Side-chain substitutions in a minibinder against an ECF sigma factor

The target was an RNA polymerase sigma-70 factor (ECF subfamily) from Micrococcaceae, with the sequence: MRTEPDSDIVAIHTRNYQRVLAYILRRVNDREAAQELAADVFRIAWQRERGADTGIGWLLGVARNVIGNEYRGRRRARELELKLQDGMRAQLHGHPDPRRDLVANALGKVSAKHREVLILAYWDDLNTAELAQVLGCSQSNAGVRLHRARAALAQVLPSAADPGNGV

The starting design was a minibinder of 89 residues: MEFLIKIIRLLYEGLLSGYGESEGDKKVDELFEELFDILRNGDLSKKKDREEARKIAKKIMKKLKEKYGDSREYGLLKILIFVVADPHQ

Structure prediction before any mutation:
């Protein structure tokens, strides 16, 4: 016997709301719009009669599609780049060291596709199976995309190809 | 490699400073020194050394996540550590 859809959606929402909202906020930069889009994600889960064990990967896949209807991937990546730079400066105390911007700047230099994969893995904390659900690809292909994105970031970091004098 | 180790230290110091702290957890500091030892003295072209570096990196980030996990500096530190420790992951 299947549980009532309303009790399942309450469980799904309780477990996942903050992560879904955080995902959307990183991309939309408008709290009221992000709350509305998060509500849309859970309305879709309810309409699709998702079971209480529905995981974050499926929900963020829905969130990505909902955001895609409002915003384009290039716009999301540009807004995230600006937020990473601003957030880093705002959270540093004392004299800002420009070397603290190095990773944020490197993220701005990689392709938007590589950057999206890195943010999903490292800020949204997705494992490879969840990443595959969000990206709409096989788990094997998600692993390949993550590997390539990490390699692209490593190539733009200053010491990836330069051992130097140990400075 | 020494430059990237310096950036990792700087990001960690910035993370602590953002929470009003001048020193970190001694267990986390010990894990960083283990990681840096592998990065300096190991051969990351070898799977064994990459797996060990990744294992230590996971321990570090797990210990930091509970207190610092919502900060942007945590995410920047995490991505740098894993890119440096295991670029093939």
């Amino acid at each position: 016997m299947r549980t009532e859809p309303d009790s399942d959606i309450v469980a799904i929402h309780t477990r996942n709301y903050q992560r879904v909202l955080a995902y959307i906020l990183r991309r939309v930069n408008d709290r009221e719009a992000a709350q509305e889009l998060a509500a849309d994600v859970f309305r879709i889960a309810w309409q699709r009669e998702r079971g209480a064990d529905t995981g974050i990967g499926w929900l963020l896949g829905v969130a990505r599609n909902v955001i895609g209807n409002e915003y384009r991937g290039r716009r999301r990546a540009r807004e995230l780049e600006l937020k990473l730079q601003d957030g880093m400066r705002a959270q540093l105390h004392g004299h800002p060291d420009p070397r603290r911007d190095l990773v944020a700047n490197a993220l701005g230099k990689v392709s938007a596709k590589h950057r999206e994969v890195l943010i999903l893995a490292y800020w949204d904390d997705l494992n490879t199976a969840e990443l595959a659900q969000v990206l709409g690809c096989s788990q094997s292909n998600a692993g390949v995309r993550l590997h390539r994105a990490r390699a692209a970031l490593a190539q733009v970091l200053p010491s990836a190809a330069d051992p130097g004098n140990g400075v | 490699m020494e430059f990237l180790i310096k950036i990792i230290r700087l990001l960690y110091e910035g993370l602590l400073s953002g929470y009003g702290e001048s020193e970190g957890d001694k267990k986390v500091d010990e894990l960083f020194e283990e990681l840096f030892d592998i990065l300096r003295n190991g051969d990351l072209s070898k799977k064994k050394d990459r797996e060990e570096a990744r294992k230590i990196a996971k321990k570090i980030m797990k210990k930091l996540k509970e207190k610092y996990g919502d900060s942007r500096e945590y995410g920047l530190l995490k991505i740098l550590i894993f890119v440096v420790a295991d670029p093939h992951q």

The site was largely helical and combined nonpolar and aromatic target residues, including Val103, Tyr122, Trp123 and Ala154, with the charged Arg99, Arg100, Asp125 and Arg150. The starting binder met this surface mainly through helices 1 and 4. No binding measurements entered this work, and every structure and outcome was predicted. Each trial was compared with its parent, the best design available at that point.

1. Of the starting design and its G75E variant, the better predicted binder was the starting design. Gly75, in binder helix 4, had only grazed target Trp123, and with glutamate there the binder could not be placed with confidence. There may have been too little room for a long, charged side chain.

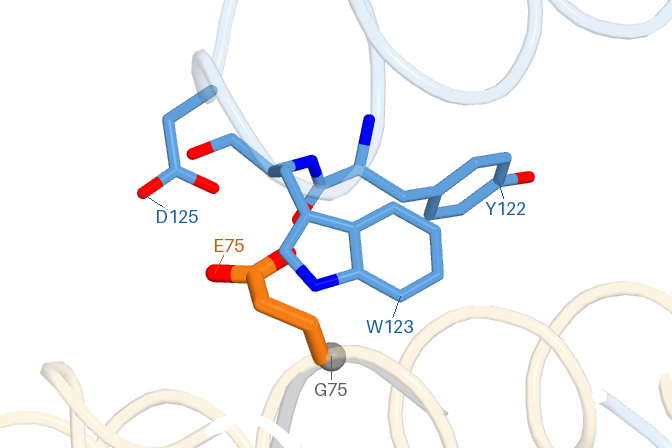
G75E overlaid on the parent's pose, with the old residue in gray, the new one in orange and target Tyr122, Trp123 and Asp125 in blue. These views use one predicted model apiece and draw its polar contacts as dashes; a bond that most other predictions lack is treated as absent in the text.

2. According to the model, I79Y likely diminished binding. In the parent, Ile79 of helix 4 lay against target Leu118, Tyr122, Trp123 and Leu153, whereas the variant had no reliable binding mode. This largely nonpolar patch might have been intolerant of either the bulky ring or its hydroxyl group.

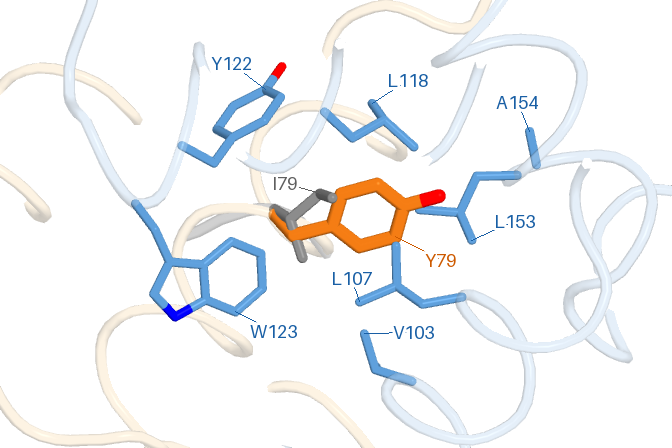
I79Y overlaid on the parent's pose, among target Leu118, Tyr122, Trp123 and Leu153.

3. Predicted binding strength for the I79F variant seemed lower than for the parent. The packing of binder Ile79 again gave way to an uncertain placement. Because phenylalanine lacks the hydroxyl of tyrosine, the size or shape of the ring became the more probable cause in both trials.

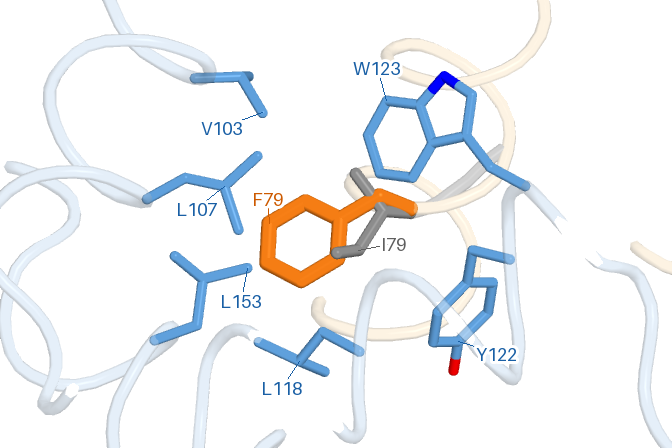
I79F overlaid on the parent's pose, among target Val103, Leu107, Tyr122 and Trp123.

4. For K65H together with I79N, the prediction was weakened binding relative to the parent. Lys65, in binder helix 3, had formed a salt bridge with target Asp125, and Ile79 had supplied nonpolar packing. The variant yielded no dependable complex. Loss of the charge pair or a polar amide in nonpolar surroundings could have been responsible, but the two were not separated.

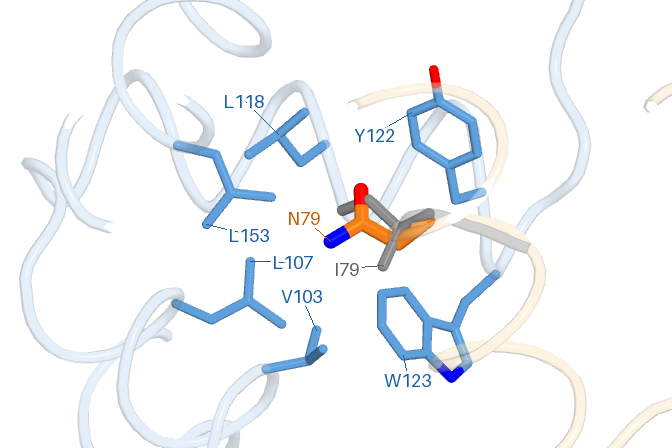
I79N overlaid on the parent's pose, among target Leu118, Tyr122, Trp123 and Leu153.

5. Relative to the parent, E2H with L76M made the computed interaction stronger, and both were carried forward. Position 2, in binder helix 1, had no persistent target contact before or after. In helix 4, Leu76 had rested on target Val103, Ala104 and Trp123, while Met76 met Met88, Val103, Ala104 and Leu107. Binder Ser71 and Arg72 gained hydrogen bonds, although His88 lost one and Ile79 parted from target Trp123. Flexible methionine may have suited this nonpolar surface, but neither substitution could be credited alone.

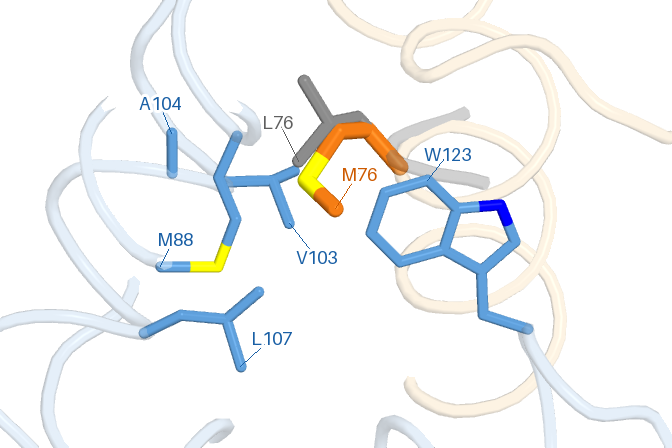
L76M beside target Met88, Val103, Ala104, Leu107 and Trp123.

6. Between the parent and the F3E variant, the better predicted binder was the variant, which became the new parent. Phe3, in binder helix 1, had leaned on target Leu102 and Pro158. Glu3 kept the proline contact and formed a salt bridge with target Arg99, while binder Met1 and Leu4 reached target Ala160. Pairing with the arginine was plausibly worth more than the lost leucine contact.

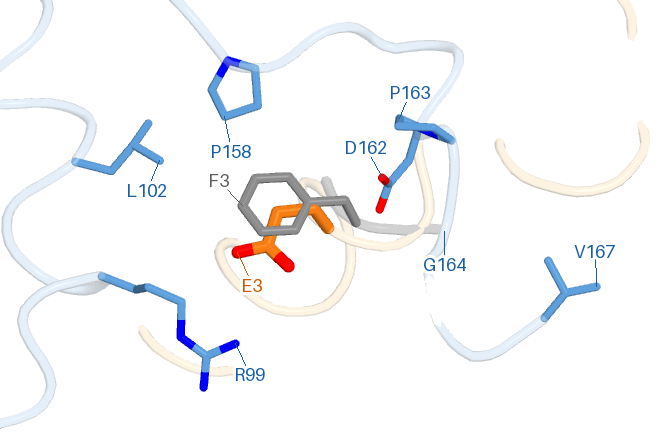
F3E beside target Arg99, Leu102 and Pro158.

7. The model indicated that R72F likely diminished binding. Arg72, in binder helix 4, had lain along target Gly87 to Ala90 and Trp123, with a hydrogen bond to the backbone of Met88. Phe72 engaged only Trp123, through packing and a backbone hydrogen bond. Binder Ile79 gained contacts, but these apparently did not make up for the reach and hydrogen bonding of arginine, which was retained.

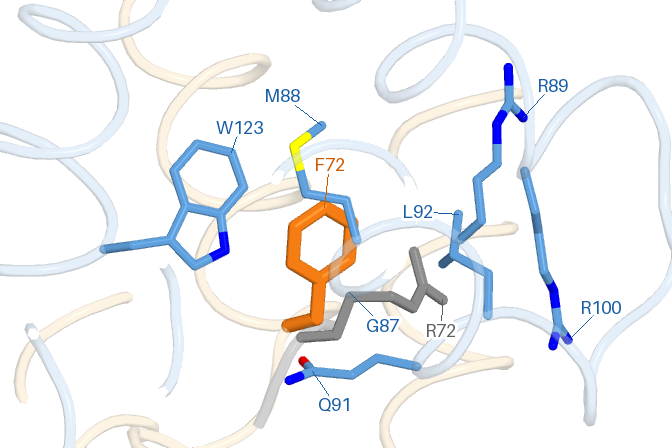
R72F beside target Gly87, Met88, Arg89 and Trp123.

8. Modelled binding strength for the variant carrying L10W and G14T was far lower than for the parent. Both positions lay in binder helix 1. Trp10 contacted target Asp97 and Arg99 as leucine had, and Thr14, like glycine, only brushed target Arg100. Elsewhere, binder Leu4, Leu11 and Met76 lost contact with target Ala160, Arg100 and Leu107, respectively. The added bulk may have disturbed the seating of the binder, though the share of each substitution remained unknown.

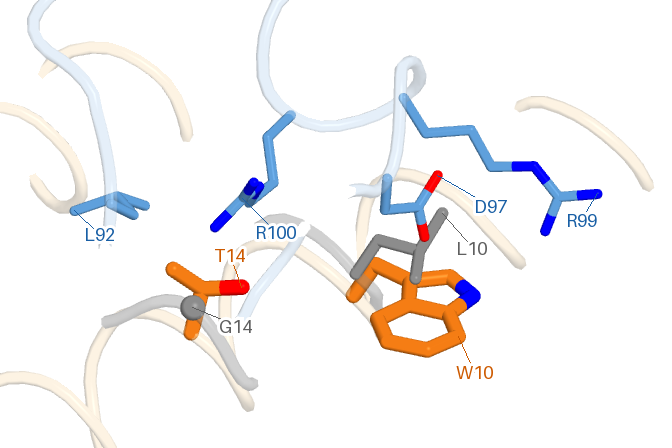
L10W and G14T beside target Leu92, Asp97, Arg99 and Arg100.

9. For M76D, the prediction was greatly weakened binding. Binder Met76 had spanned target Met88, Val103, Ala104, Leu107 and Trp123, of which Asp76 retained only Val103. Aspartate is short and costly to remove from water, so the substitution probably both sacrificed packing and placed an unpaired charge against a hydrophobic surface.

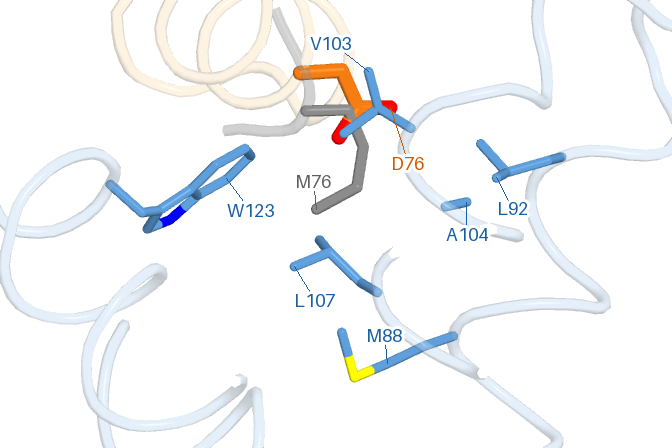
M76D beside target Met88, Val103, Ala104, Leu107 and Trp123.

10. Relative to the parent, V83E made the predicted interaction much weaker. Val83, in binder helix 4, had sat against target Ala154, and no trustworthy arrangement emerged for the variant. A close approach to alanine would be expected to suit a compact nonpolar group better than a larger, charged one.

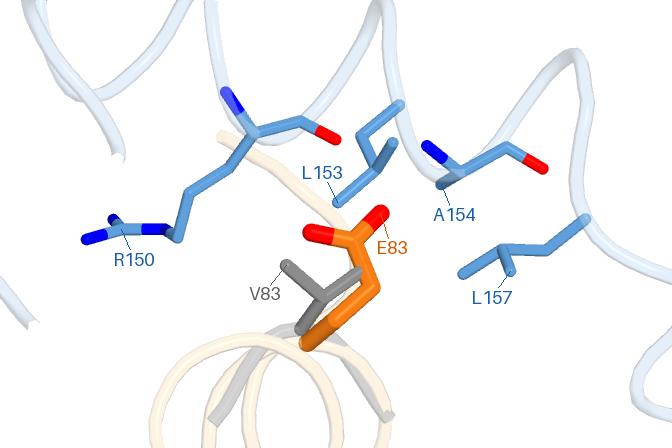
V83E overlaid on the parent's pose, near target Arg150, Leu153, Ala154 and Leu157.

11. Of the parent and the K6A variant, the parent was the better binder in the model. Lys6, in binder helix 1, had stood near the like-charged target Arg99, which Ala6 scarcely reached, and binder Leu10 gained a contact with target Arg100. Removing an apparent repulsion might have been expected to help, so the contacts did not explain this result.

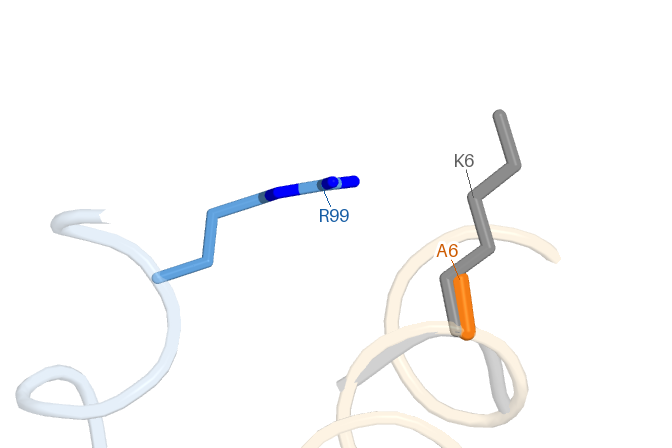
K6A beside target Arg99.

12. By the model's account, L11S likely enhanced binding, and it was carried forward. Leu11, in binder helix 1, had pressed on target Arg100, whereas Ser11 only skimmed Arg99 and Val103. The binder shifted: its Leu4 and Ile7 gained target Leu157, and Ile7 also gained Ala161, while contacts with target Ala160 and Leu102 were given up. The smaller side chain may have helped indirectly, by allowing the helix to settle differently.

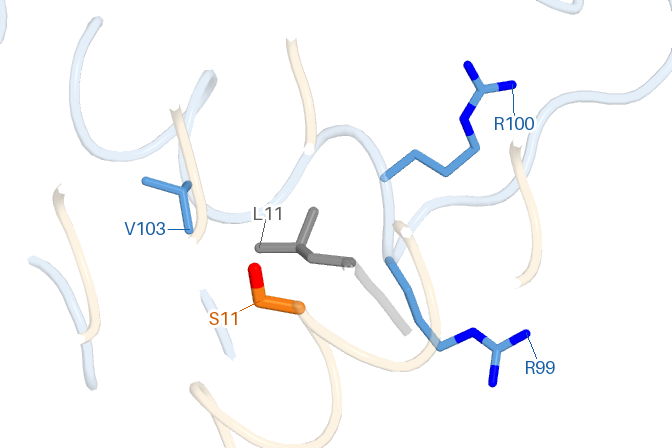
L11S beside target Arg99, Arg100 and Val103.

13. Computed binding strength for the M76L variant seemed level with the parent, so methionine stayed. Binder Leu76 kept target Val103 and Ala104 but lacked the contacts of Met76 with Leu107 and Trp123. In this background either hydrophobic residue apparently sufficed, a further reason not to assign the gain in trial 5 to methionine alone.

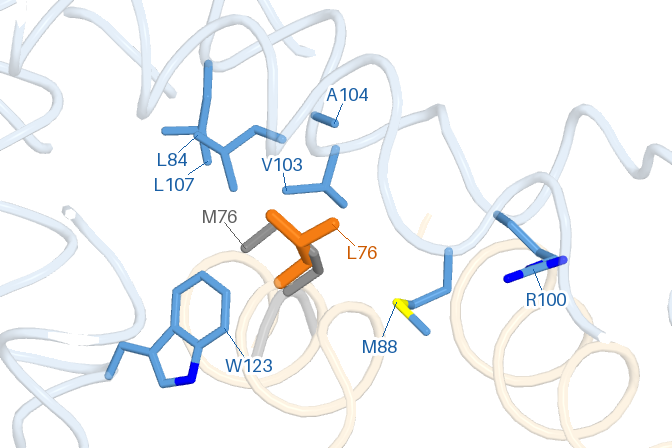
M76L beside target Val103, Ala104, Leu107 and Trp123.

14. For P87L, the prediction was improved binding, and the variant became the parent. Pro87, in the binder loop after helix 4, had made only marginal contact with target Arg150, while Leu87 rested on both Arg150 and Ala154. Binder Asp70 and Asp86 gained hydrogen bonds to target Trp123 and Tyr122, respectively, although binder Phe82 lost its backbone bond to Arg150. Leucine probably extended the nonpolar face of helix 4, and removing proline may also have freed the backbone.

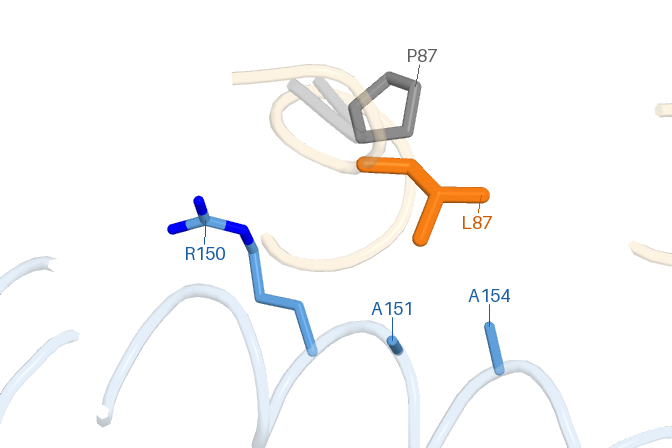
P87L beside target Arg150, Ala151 and Ala154.

15. Relative to the parent, Y74F made the modelled interaction neither stronger nor weaker, and it was not kept. Either ring at this position in binder helix 4 made only glancing contact with target Trp123, which suggested that the hydroxyl contributed little to the interface.

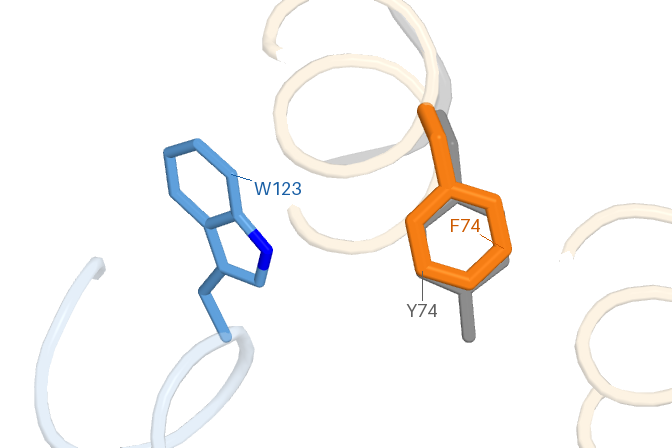
Y74F beside target Trp123.

16. Between the parent and the I79V variant, neither was the better predicted binder, and isoleucine was retained. Binder Ile79 had contacted target Ile119 and Trp123, while Val79 lay against Tyr122. Taken with the earlier aromatic and polar variants, this suggested a preference for a compact aliphatic side chain, with some latitude in its exact partners.

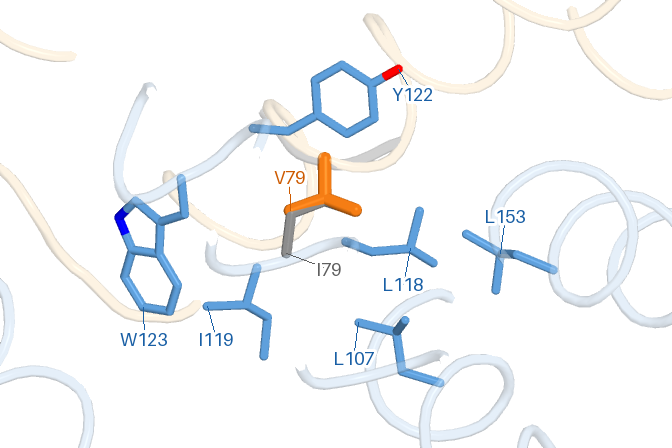
I79V among target Leu118, Ile119, Tyr122 and Trp123.

The best design overall was that of trial 14, which carried E2H, F3E, L11S, L76M and P87L. It was predicted to bind far better than the starting design, and its interface was modelled with confidence.

Its sequence was: MHELIKIIRLSYEGLLSGYGESEGDKKVDELFEELFDILRNGDLSKKKDREEARKIAKKIMKKLKEKYGDSREYGMLKILIFVVADLHQ

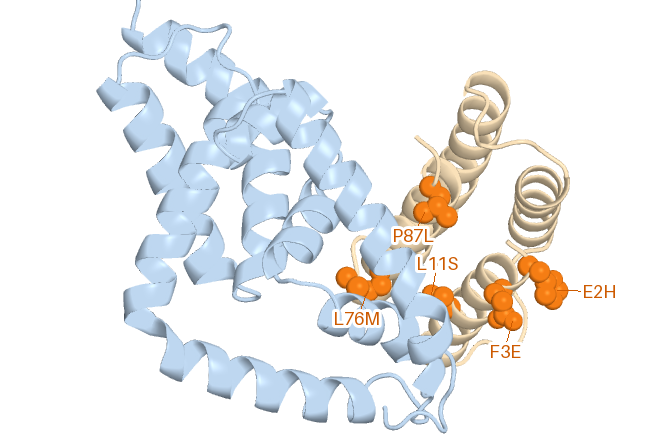
The whole final complex, with the target in pale blue, the binder in pale orange and the side chains that differ from the start as orange spheres.

Taken together, the predictions favored a nonpolar face on binder helix 4 as the core of the interface. This meant methionine or leucine at position 76 against target Val103 and Ala104, isoleucine or valine at 79 near target Tyr122 and Trp123, and valine at 83, extended by leucine at 87 toward target Arg150 and Ala154. Binder Leu4, Ile7, Leu80 and Phe82 added packing in the final model, although they were never varied.

Around this core, the predictions favored glutamate over phenylalanine at binder position 3, serine over leucine at 11, and retention of Lys6 and Arg72. The final contacts did not fully account for these preferences, since binder Glu13 had replaced Glu3 as the partner of target Arg99, and Arg72 lay near the like-charged target Arg89. Further salt bridges joined binder Asp70 to target Arg26, Glu73 to target Arg89 and Arg100, and Lys78 to target Asp125. The predictions argued against acidic residues at binder positions 75, 76 and 83, aromatic rings at 79, and the combinations of K65H with I79N and of L10W with G14T.